# Nanobody recognition of a bacterial nucleotidyltransferase domain-containing protein

Target, a bacterial nucleotidyltransferase domain-containing protein: MKTQPTKAQQTNPGPGPADISPEEMEVYRASARRRRMVRLQEVEARYHRAWETARRAAALLKEKYGIRQVWVFGSLVRRERFHSRSDIDLAVPALDDKVWLRAVRDLLDLDPEFSIDLVELEHGSPSLRATVYEEGEEL

Starting nanobody binder, numbered sequentially along its chain: DVQLVESGGGLVQPGGSLRLSCAASESISDIPYLAWYRQGPGEQRELVAVIRRDGHPVYADSVKGRFTISRDNAKNMVYLLMSNLRPEDTAVYYCNRGKPSPWGQGTQVTVSS

Predicted starting complex, target first:
């Protein structure tokens, strides 16, 4: 039985470092850890600002439009899900069309940092309603 | 995140019609609402039309009676049929799911005599 030599191996003297020493590897790891710490601090600060904006949004909805119930759901109520691109999810009971349209317009202008999604419970899926009732926080 | 891509804009005379299309990268059947926005020269972006999951539309007063929003869940498409166009309808039109993460390029509608 003849064995065929495999020619898949490529020997190529490439440019740049062929090996990384343990010391060089630790520099890369330390730099990565520092970048991660900065990102975690930024996400933490953003999380607190998101909650402040969510409370402002709920106050606007209640005071200007007489909306009696506002829930926050999604990543704001599950801190571990909140990240640097997370936005604000609000749920309300169904509104008159003109009220809803005006409320959405006001929320678009409320805070340039955050997008605010305003969902009417009766127009969402059953799974969305369950999520809001089970996990949501009323404001 | 679902990606939404606008198309169908163009140059049209006053009184004319255009149909804008919004193609979604994945199913839209469970999205609570989809919307069209527009931004005219020197103006803030405004919400023009919304279609809810159940097919119920909502319109800004400035377009009511002239524009029709619709959705085709089988094709993952949202449409804006614009009729009786006026010069003040000139704008870049954007499609969004109600969470404006980065706005797309939009589609330009120009109405001029």
């Amino acid at each position: 039985m003849k064995t065929q030599p495999t020619k898949a191996q490529q020997t190529n003297p490439g440019p740049g470092p062929a090996d990384i020493s343990p010391e060089e590897m630790e520099v890369y790891r330390a730099s990565a850890r520092r970048r991660r710490m900065v990102r975690l601090q930024e996400v933490e600060a953003r999380y607190h600002r998101a909650w402040e904006t969510a409370r402002r949004a709920a106050a606007l909805l209640k005071e200007k439009y007489g909306i009696r119930q506002v829930w926050v759901f999604g990543s704001l109520v599950r801190r571990e899900r909140f990240h640097s691109r997370s936005d604000i999810d609000l749920a309300v009971p169904a509104l008159d069309d003109k009220v809803w349209l005006r409320a959405v317009r006001d929320l678009l202008d409320l805070d340039p940092e955050f997008s605010i999604d305003l969902v009417e419970l009766e127009h969402g899926s059953p799974s969305l309603r369950a999520t809001v009732y089970e996990e949501g926080e009323e404001l | 995140d679902v990606q939404l891509v606008e198309s169908g804009g163009g140059l049209v005379q006053p009184g004319g019609s255009l149909r804008l299309s919004c193609a979604a990268s994945e199913s839209i059947s469970d999205i609570p609402y989809l919307a069209w926005y527009r931004q005219g020269p020197g103006e803030q972006r405004e919400l023009v039309a919304v279609i809810r999951r159940d097919g119920h539309p909502v319109y800004a007063d400035s377009v009511k009676g002239r524009f029709t929003i619709s959705r085709d869940n089988a094709k993952n498409m949202v449409y804006l049929l614009m009729s009786n166009l006026r010069p003040e309808d000139t704008a870049v039109y954007y499609c969004n799911r109600g969470k404006p993460s980065p706005w797309g390029q939009g589609t330009q509608v120009t109405v001029s005599s």

All structures and changes in binding described here were computed, not measured.

1. The first variant carried R53Q in the binder's CDR2, where the arginine had rested against target S125. The replacement brought a predicted improvement in binding, and the variant became the current lead. Q53 lay against the target's G124–S125 loop and hydrogen-bonded to the S125 backbone. Binder D54 and H56 also gained contacts with target H123, although binder Y37 left target L108. The shorter, neutral side chain probably let CDR2 settle more closely against this site.

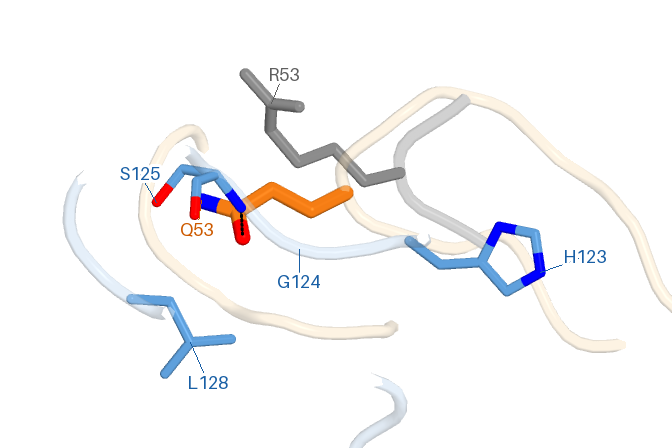
R53Q beside target H123, G124 and S125, with the old side chain gray, the new one orange and target residues blue. Each close-up shows one of several predicted models, with close polar atoms joined by dashes; a bond that most other predictions lack is treated as absent in the text.

2. Q53N shortened the binder glutamine that had contacted target G124 and S125. Predicted affinity turned out lower. The asparagine only grazed target H123 and S125, while binder D54 lost its backbone hydrogen bond to H123 and binder H56 slipped off that residue. The amide was still present, but with one methylene fewer it apparently could not reach the loop backbone.

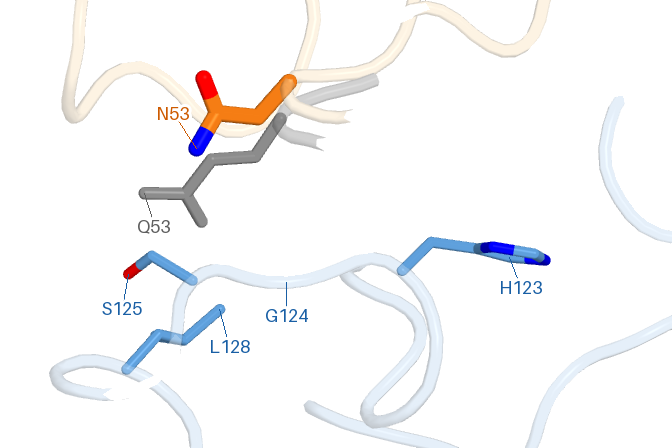
Q53N with target H123, G124 and S125.

3. In the binder's CDR3, K99R replaced a lysine that, in the current lead, formed a salt bridge with target D87 and lay against target D117. The prediction placed this variant about level with the lead, so it was not kept. The arginine merely brushed target S115, I116 and D117, suggesting that this salt bridge contributed little.

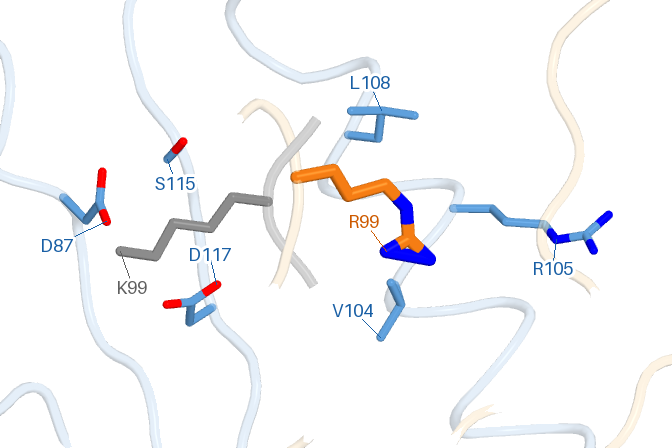
K99R with target D87, S115 and D117.

4. G98D added a side chain to a CDR3 glycine that had only skimmed target I116 and D117. Modelled binding was essentially unaffected, and the lead stood. The new aspartate pressed against target D117, bringing two negative charges together. Added contact may have offset the repulsion, or both may have been minor.

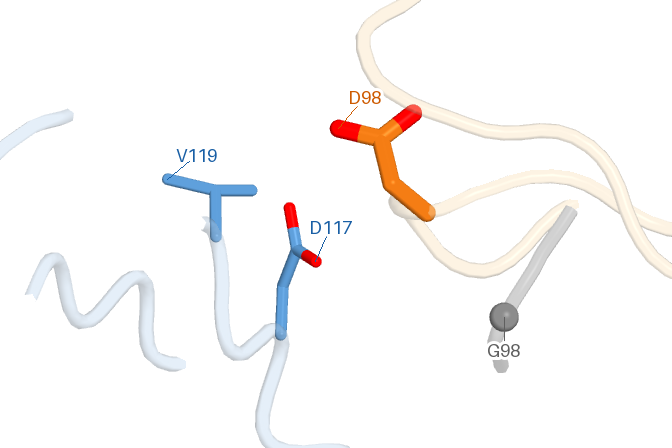
G98D with target D117 and V119.

5. R52E reversed the charge of a CDR2 arginine that had formed salt bridges with target D97 and E120 and rested on target H123. Introducing it sharply lowered the predicted affinity. No reliable bound arrangement emerged, so new contacts could not be assigned. A carboxylate placed between two acidic target residues would probably have been repelled by both.

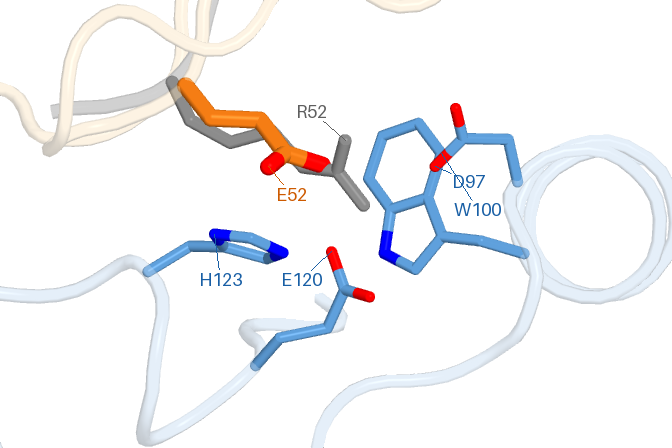
R52E laid onto the current lead's pose, with target D97, W100, E120 and H123.

6. Q53I put a branched hydrocarbon in place of the binder glutamine that hydrogen-bonded to the backbone of target S125. Computed affinity stood below that of the current lead. The isoleucine made only glancing contact with target H123, and binder D54 and H56 again lost contacts there. New interactions elsewhere, including a salt bridge from binder R97 to target D117, did not compensate. The loop seemed to call for a hydrogen-bonding partner, which isoleucine's side chain could not supply.

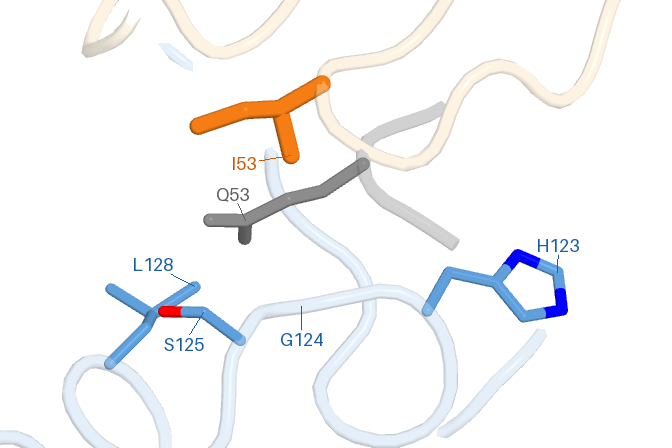
Q53I with target H123, G124 and S125.

7. D54H replaced a CDR2 aspartate that had held target H123 through a backbone-to-backbone hydrogen bond, a further hydrogen bond and close packing. The result was a decline in predicted binding. The histidine lay against target H123 and G124 but made neither bond, and neighboring binder Q53 lost its bond to the target S125 backbone. The larger ring probably disturbed the fit of this whole stretch of CDR2.

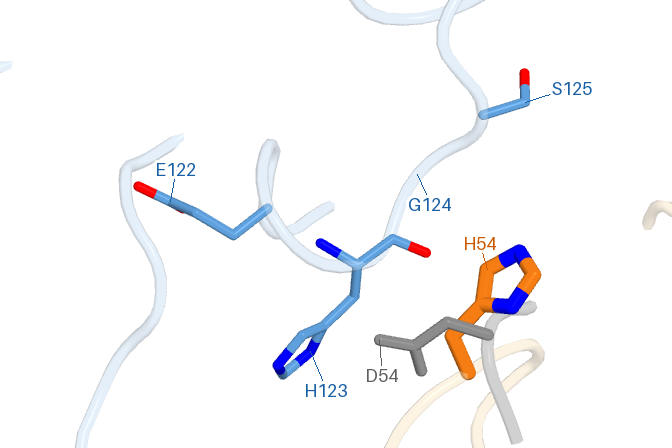
D54H with target E122, H123, G124 and S125.

8. P100T exchanged a CDR3 proline that had leaned on target S115. Modelled affinity proved about the same, and the replacement was not adopted. The threonine rested on target L108 instead. One modest contact appeared to have substituted for another, with no evident need for proline's rigidity.

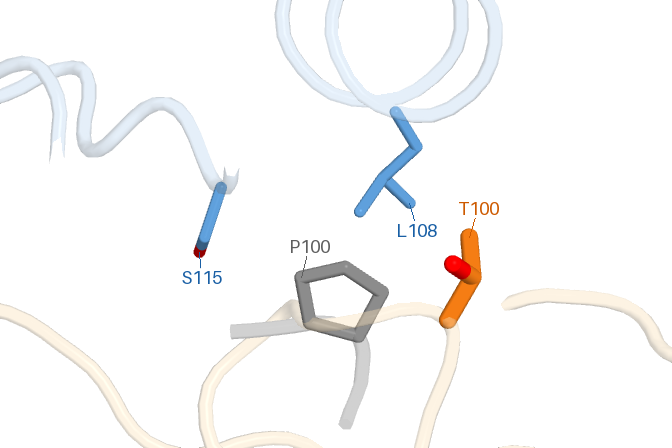
P100T with target L108 and S115.

9. R52N put a short, neutral amide in place of the binder arginine that bridged target D97 and E120. The calculation placed the variant far below the current lead. It yielded no trustworthy complex, leaving the cause uncertain. Asparagine may have been too short to reach the acidic residues or to fill the space beside target H123.

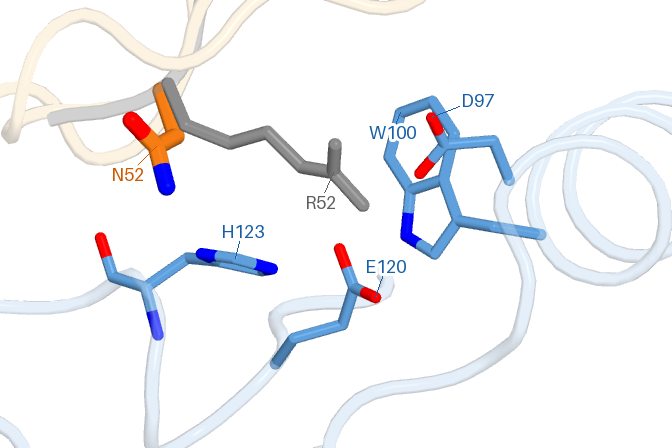
R52N laid onto the current lead's pose, with target D97, W100, E120 and H123.

10. Q53E kept the shape of the binder glutamine at target G124 and S125 but made it acidic. Under this replacement, predicted binding was worse. The glutamate still touched target S125 but lost both the G124 contact and the backbone hydrogen bond. Length alone was evidently insufficient: the amide's ability to donate a hydrogen bond, or its lack of charge, probably mattered too.

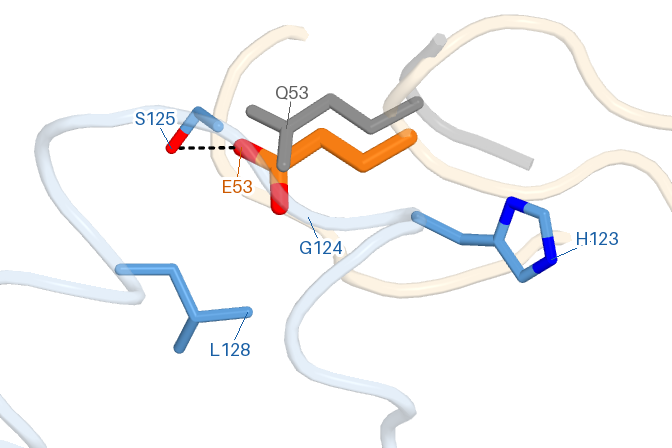
Q53E with target H123, G124 and S125.

11. Y59L replaced a CDR2 tyrosine that had barely reached target L101. Introducing it left the expected affinity roughly where it was, and the lead was retained. Leucine made equally slight contact, as suited a position at the margin of the interface. Binder Q53 lost its packing against the target loop and binder R97 gained a salt bridge to target D117, shifts that may have balanced.

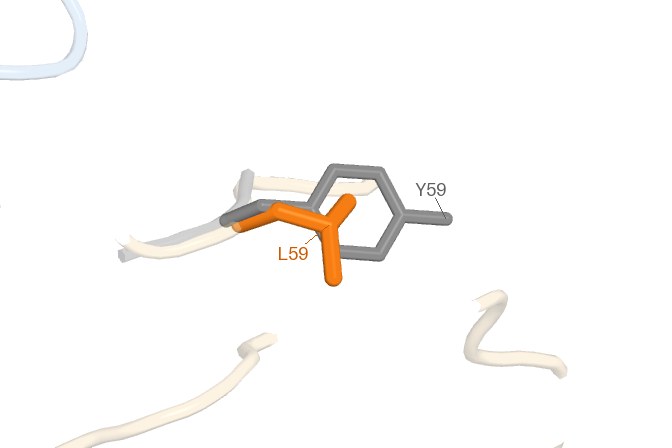
Y59L, with no target residue close enough to be drawn.

12. V58T introduced a hydroxyl at a CDR2 valine that had sat against target D97 and L101. Predicted affinity stood about level with that of the current lead, which stayed in place. Threonine, similar in shape, kept both contacts. Binder Q53 lost its hold on the target loop, while binder D1 paired with target R85 and binder R52 met target W100. The contacts did not clearly explain why losing the Q53 interactions cost so little here.

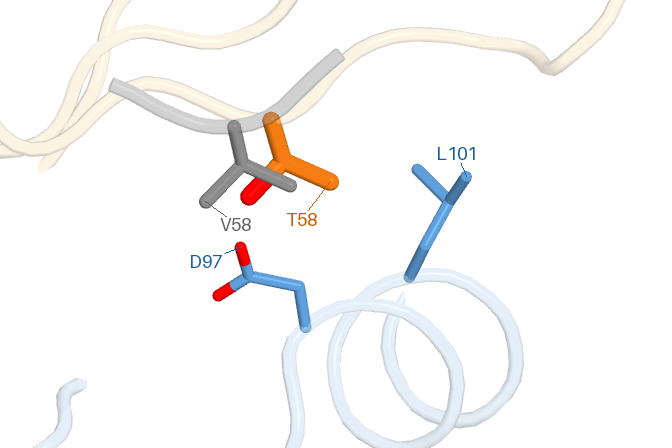
V58T with target D97 and L101.

13. R97Y replaced a CDR3 arginine that had no persistent target contact in the current lead. What followed was a decline in computed binding. The tyrosine only grazed target D117, and binder K99 no longer lay against that residue. The arginine had paired with D117 in several other variants, so its charge may have helped near this acidic strand, though the lead's own contacts did not show it.

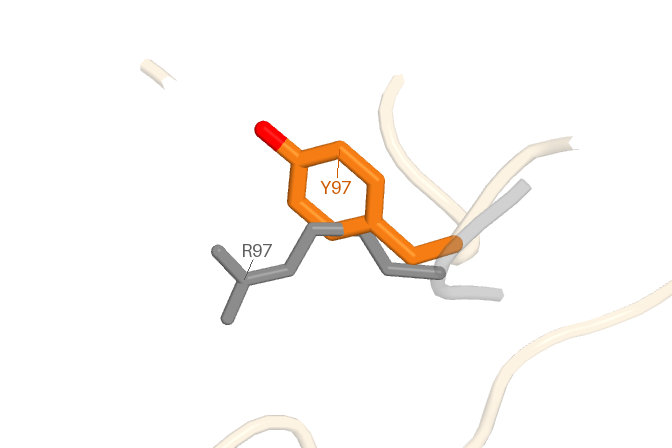
R97Y, with no target residue close enough to be drawn.

14. R52Q substituted a neutral amide for the binder arginine that paired with target D97 and E120 and rested on H123. Predicted affinity turned out higher, and this variant became the current lead. Glutamine hydrogen-bonded to target E120 and kept the H123 contact. Binder H56 gained packing against target D97, binder V58 against target W100, and binder L47 formed a backbone hydrogen bond to target R105. The salt bridges had thus been dispensable. Glutamine probably offered the reach that asparagine lacked without glutamate's charge, while letting its neighbors sit closer than arginine had.

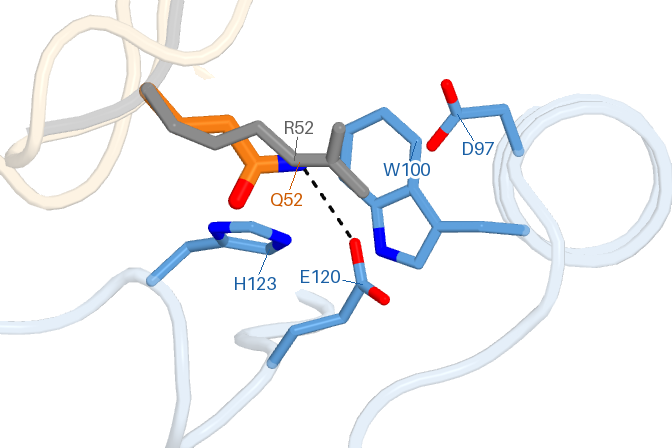
R52Q with target D97, W100, E120 and H123.

15. Q52H replaced the new binder glutamine, which bonded to target E120 and touched H123. The prediction placed it above the current lead, and it was carried forward with Q53. The histidine lay against both target W100 and H123. The bond to E120 was gone, as was the salt bridge from binder K99 to target D87. A compact, polar ring against two aromatic side chains seemed to be worth more here than pairing with the nearby acids.

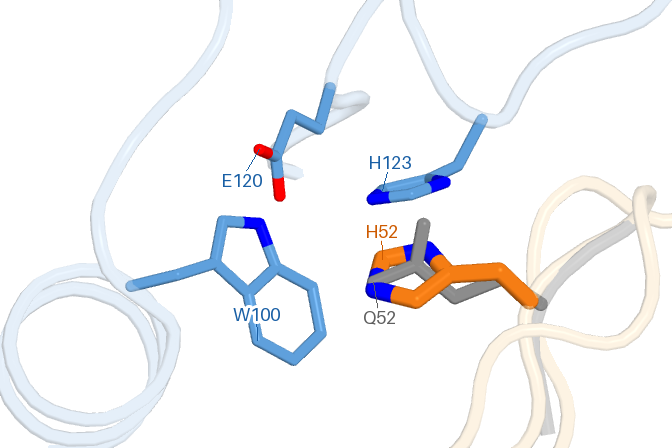
Q52H with target W100, E120 and H123.

16. H56Y enlarged a CDR2 histidine that had hydrogen-bonded to target D97 and packed against both D97 and H123. Under this replacement, modelled binding was much worse, and the lead was unchanged. No dependable pose was obtained, so the explanation remained tentative. Tyrosine may have been too long for the space, with its hydroxyl poorly placed to reproduce the bond made by the histidine ring.

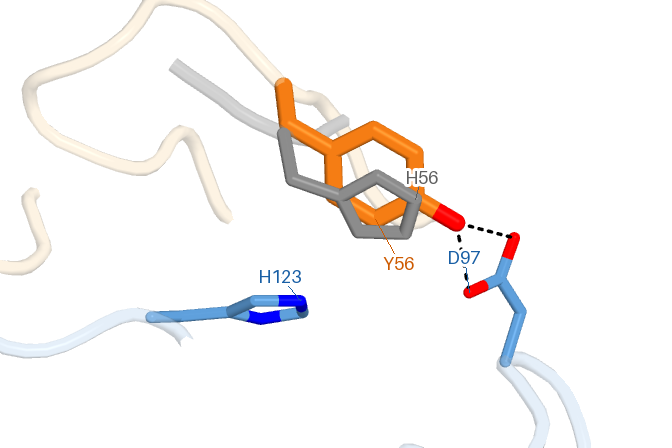
H56Y with target D97 and H123.

The best design was variant 15, which differed from the start by R52H and R53Q. It had a confidently modelled interface and was predicted to bind far better than the starting nanobody.

Final sequence: DVQLVESGGGLVQPGGSLRLSCAASESISDIPYLAWYRQGPGEQRELVAVIHQDGHPVYADSVKGRFTISRDNAKNMVYLLMSNLRPEDTAVYYCNRGKPSPWGQGTQVTVSS

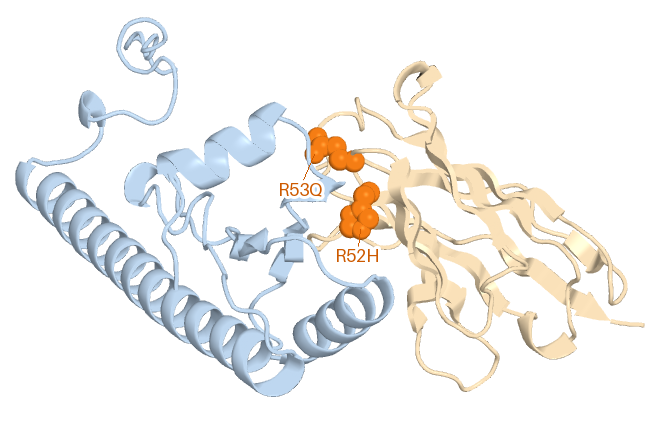
The final complex, with the target pale blue, the binder pale orange and the side chains that differ from the start shown as orange spheres.

Against this target, the predictions favored a closely fitted, polar CDR2 gathered around target H123. At binder position 52, histidine against target W100 and H123 did best, followed by glutamine and then arginine. Position 53 favored glutamine, long enough to bond with the target S125 backbone and uncharged. Position 54 favored keeping the aspartate that hydrogen-bonded to target H123, and position 56 the histidine lying between target D97 and H123.

Around this core, binder Y33, L47, V50 and V58 covered the target's helical W100–L101 surface with aromatic and aliphatic side chains, while binder P32 and Y33 met target V119 and L118 on the strand. Of these, only position 58 was varied, and it accepted threonine. At the edges, binder D1 paired with target R85 and binder K99 with target D89. Binder positions 59, 98, 99 and 100 each tolerated the replacement tried, without predicted gain.

The predictions argued most strongly against glutamate or asparagine at binder position 52 and tyrosine at 56. They also disfavored asparagine, isoleucine or glutamate at 53, histidine at 54, and tyrosine in place of the arginine at 97. Although the target offered several acidic residues, the modelled gains came from exchanging two CDR2 arginines for smaller polar side chains that appeared to fit its surface better.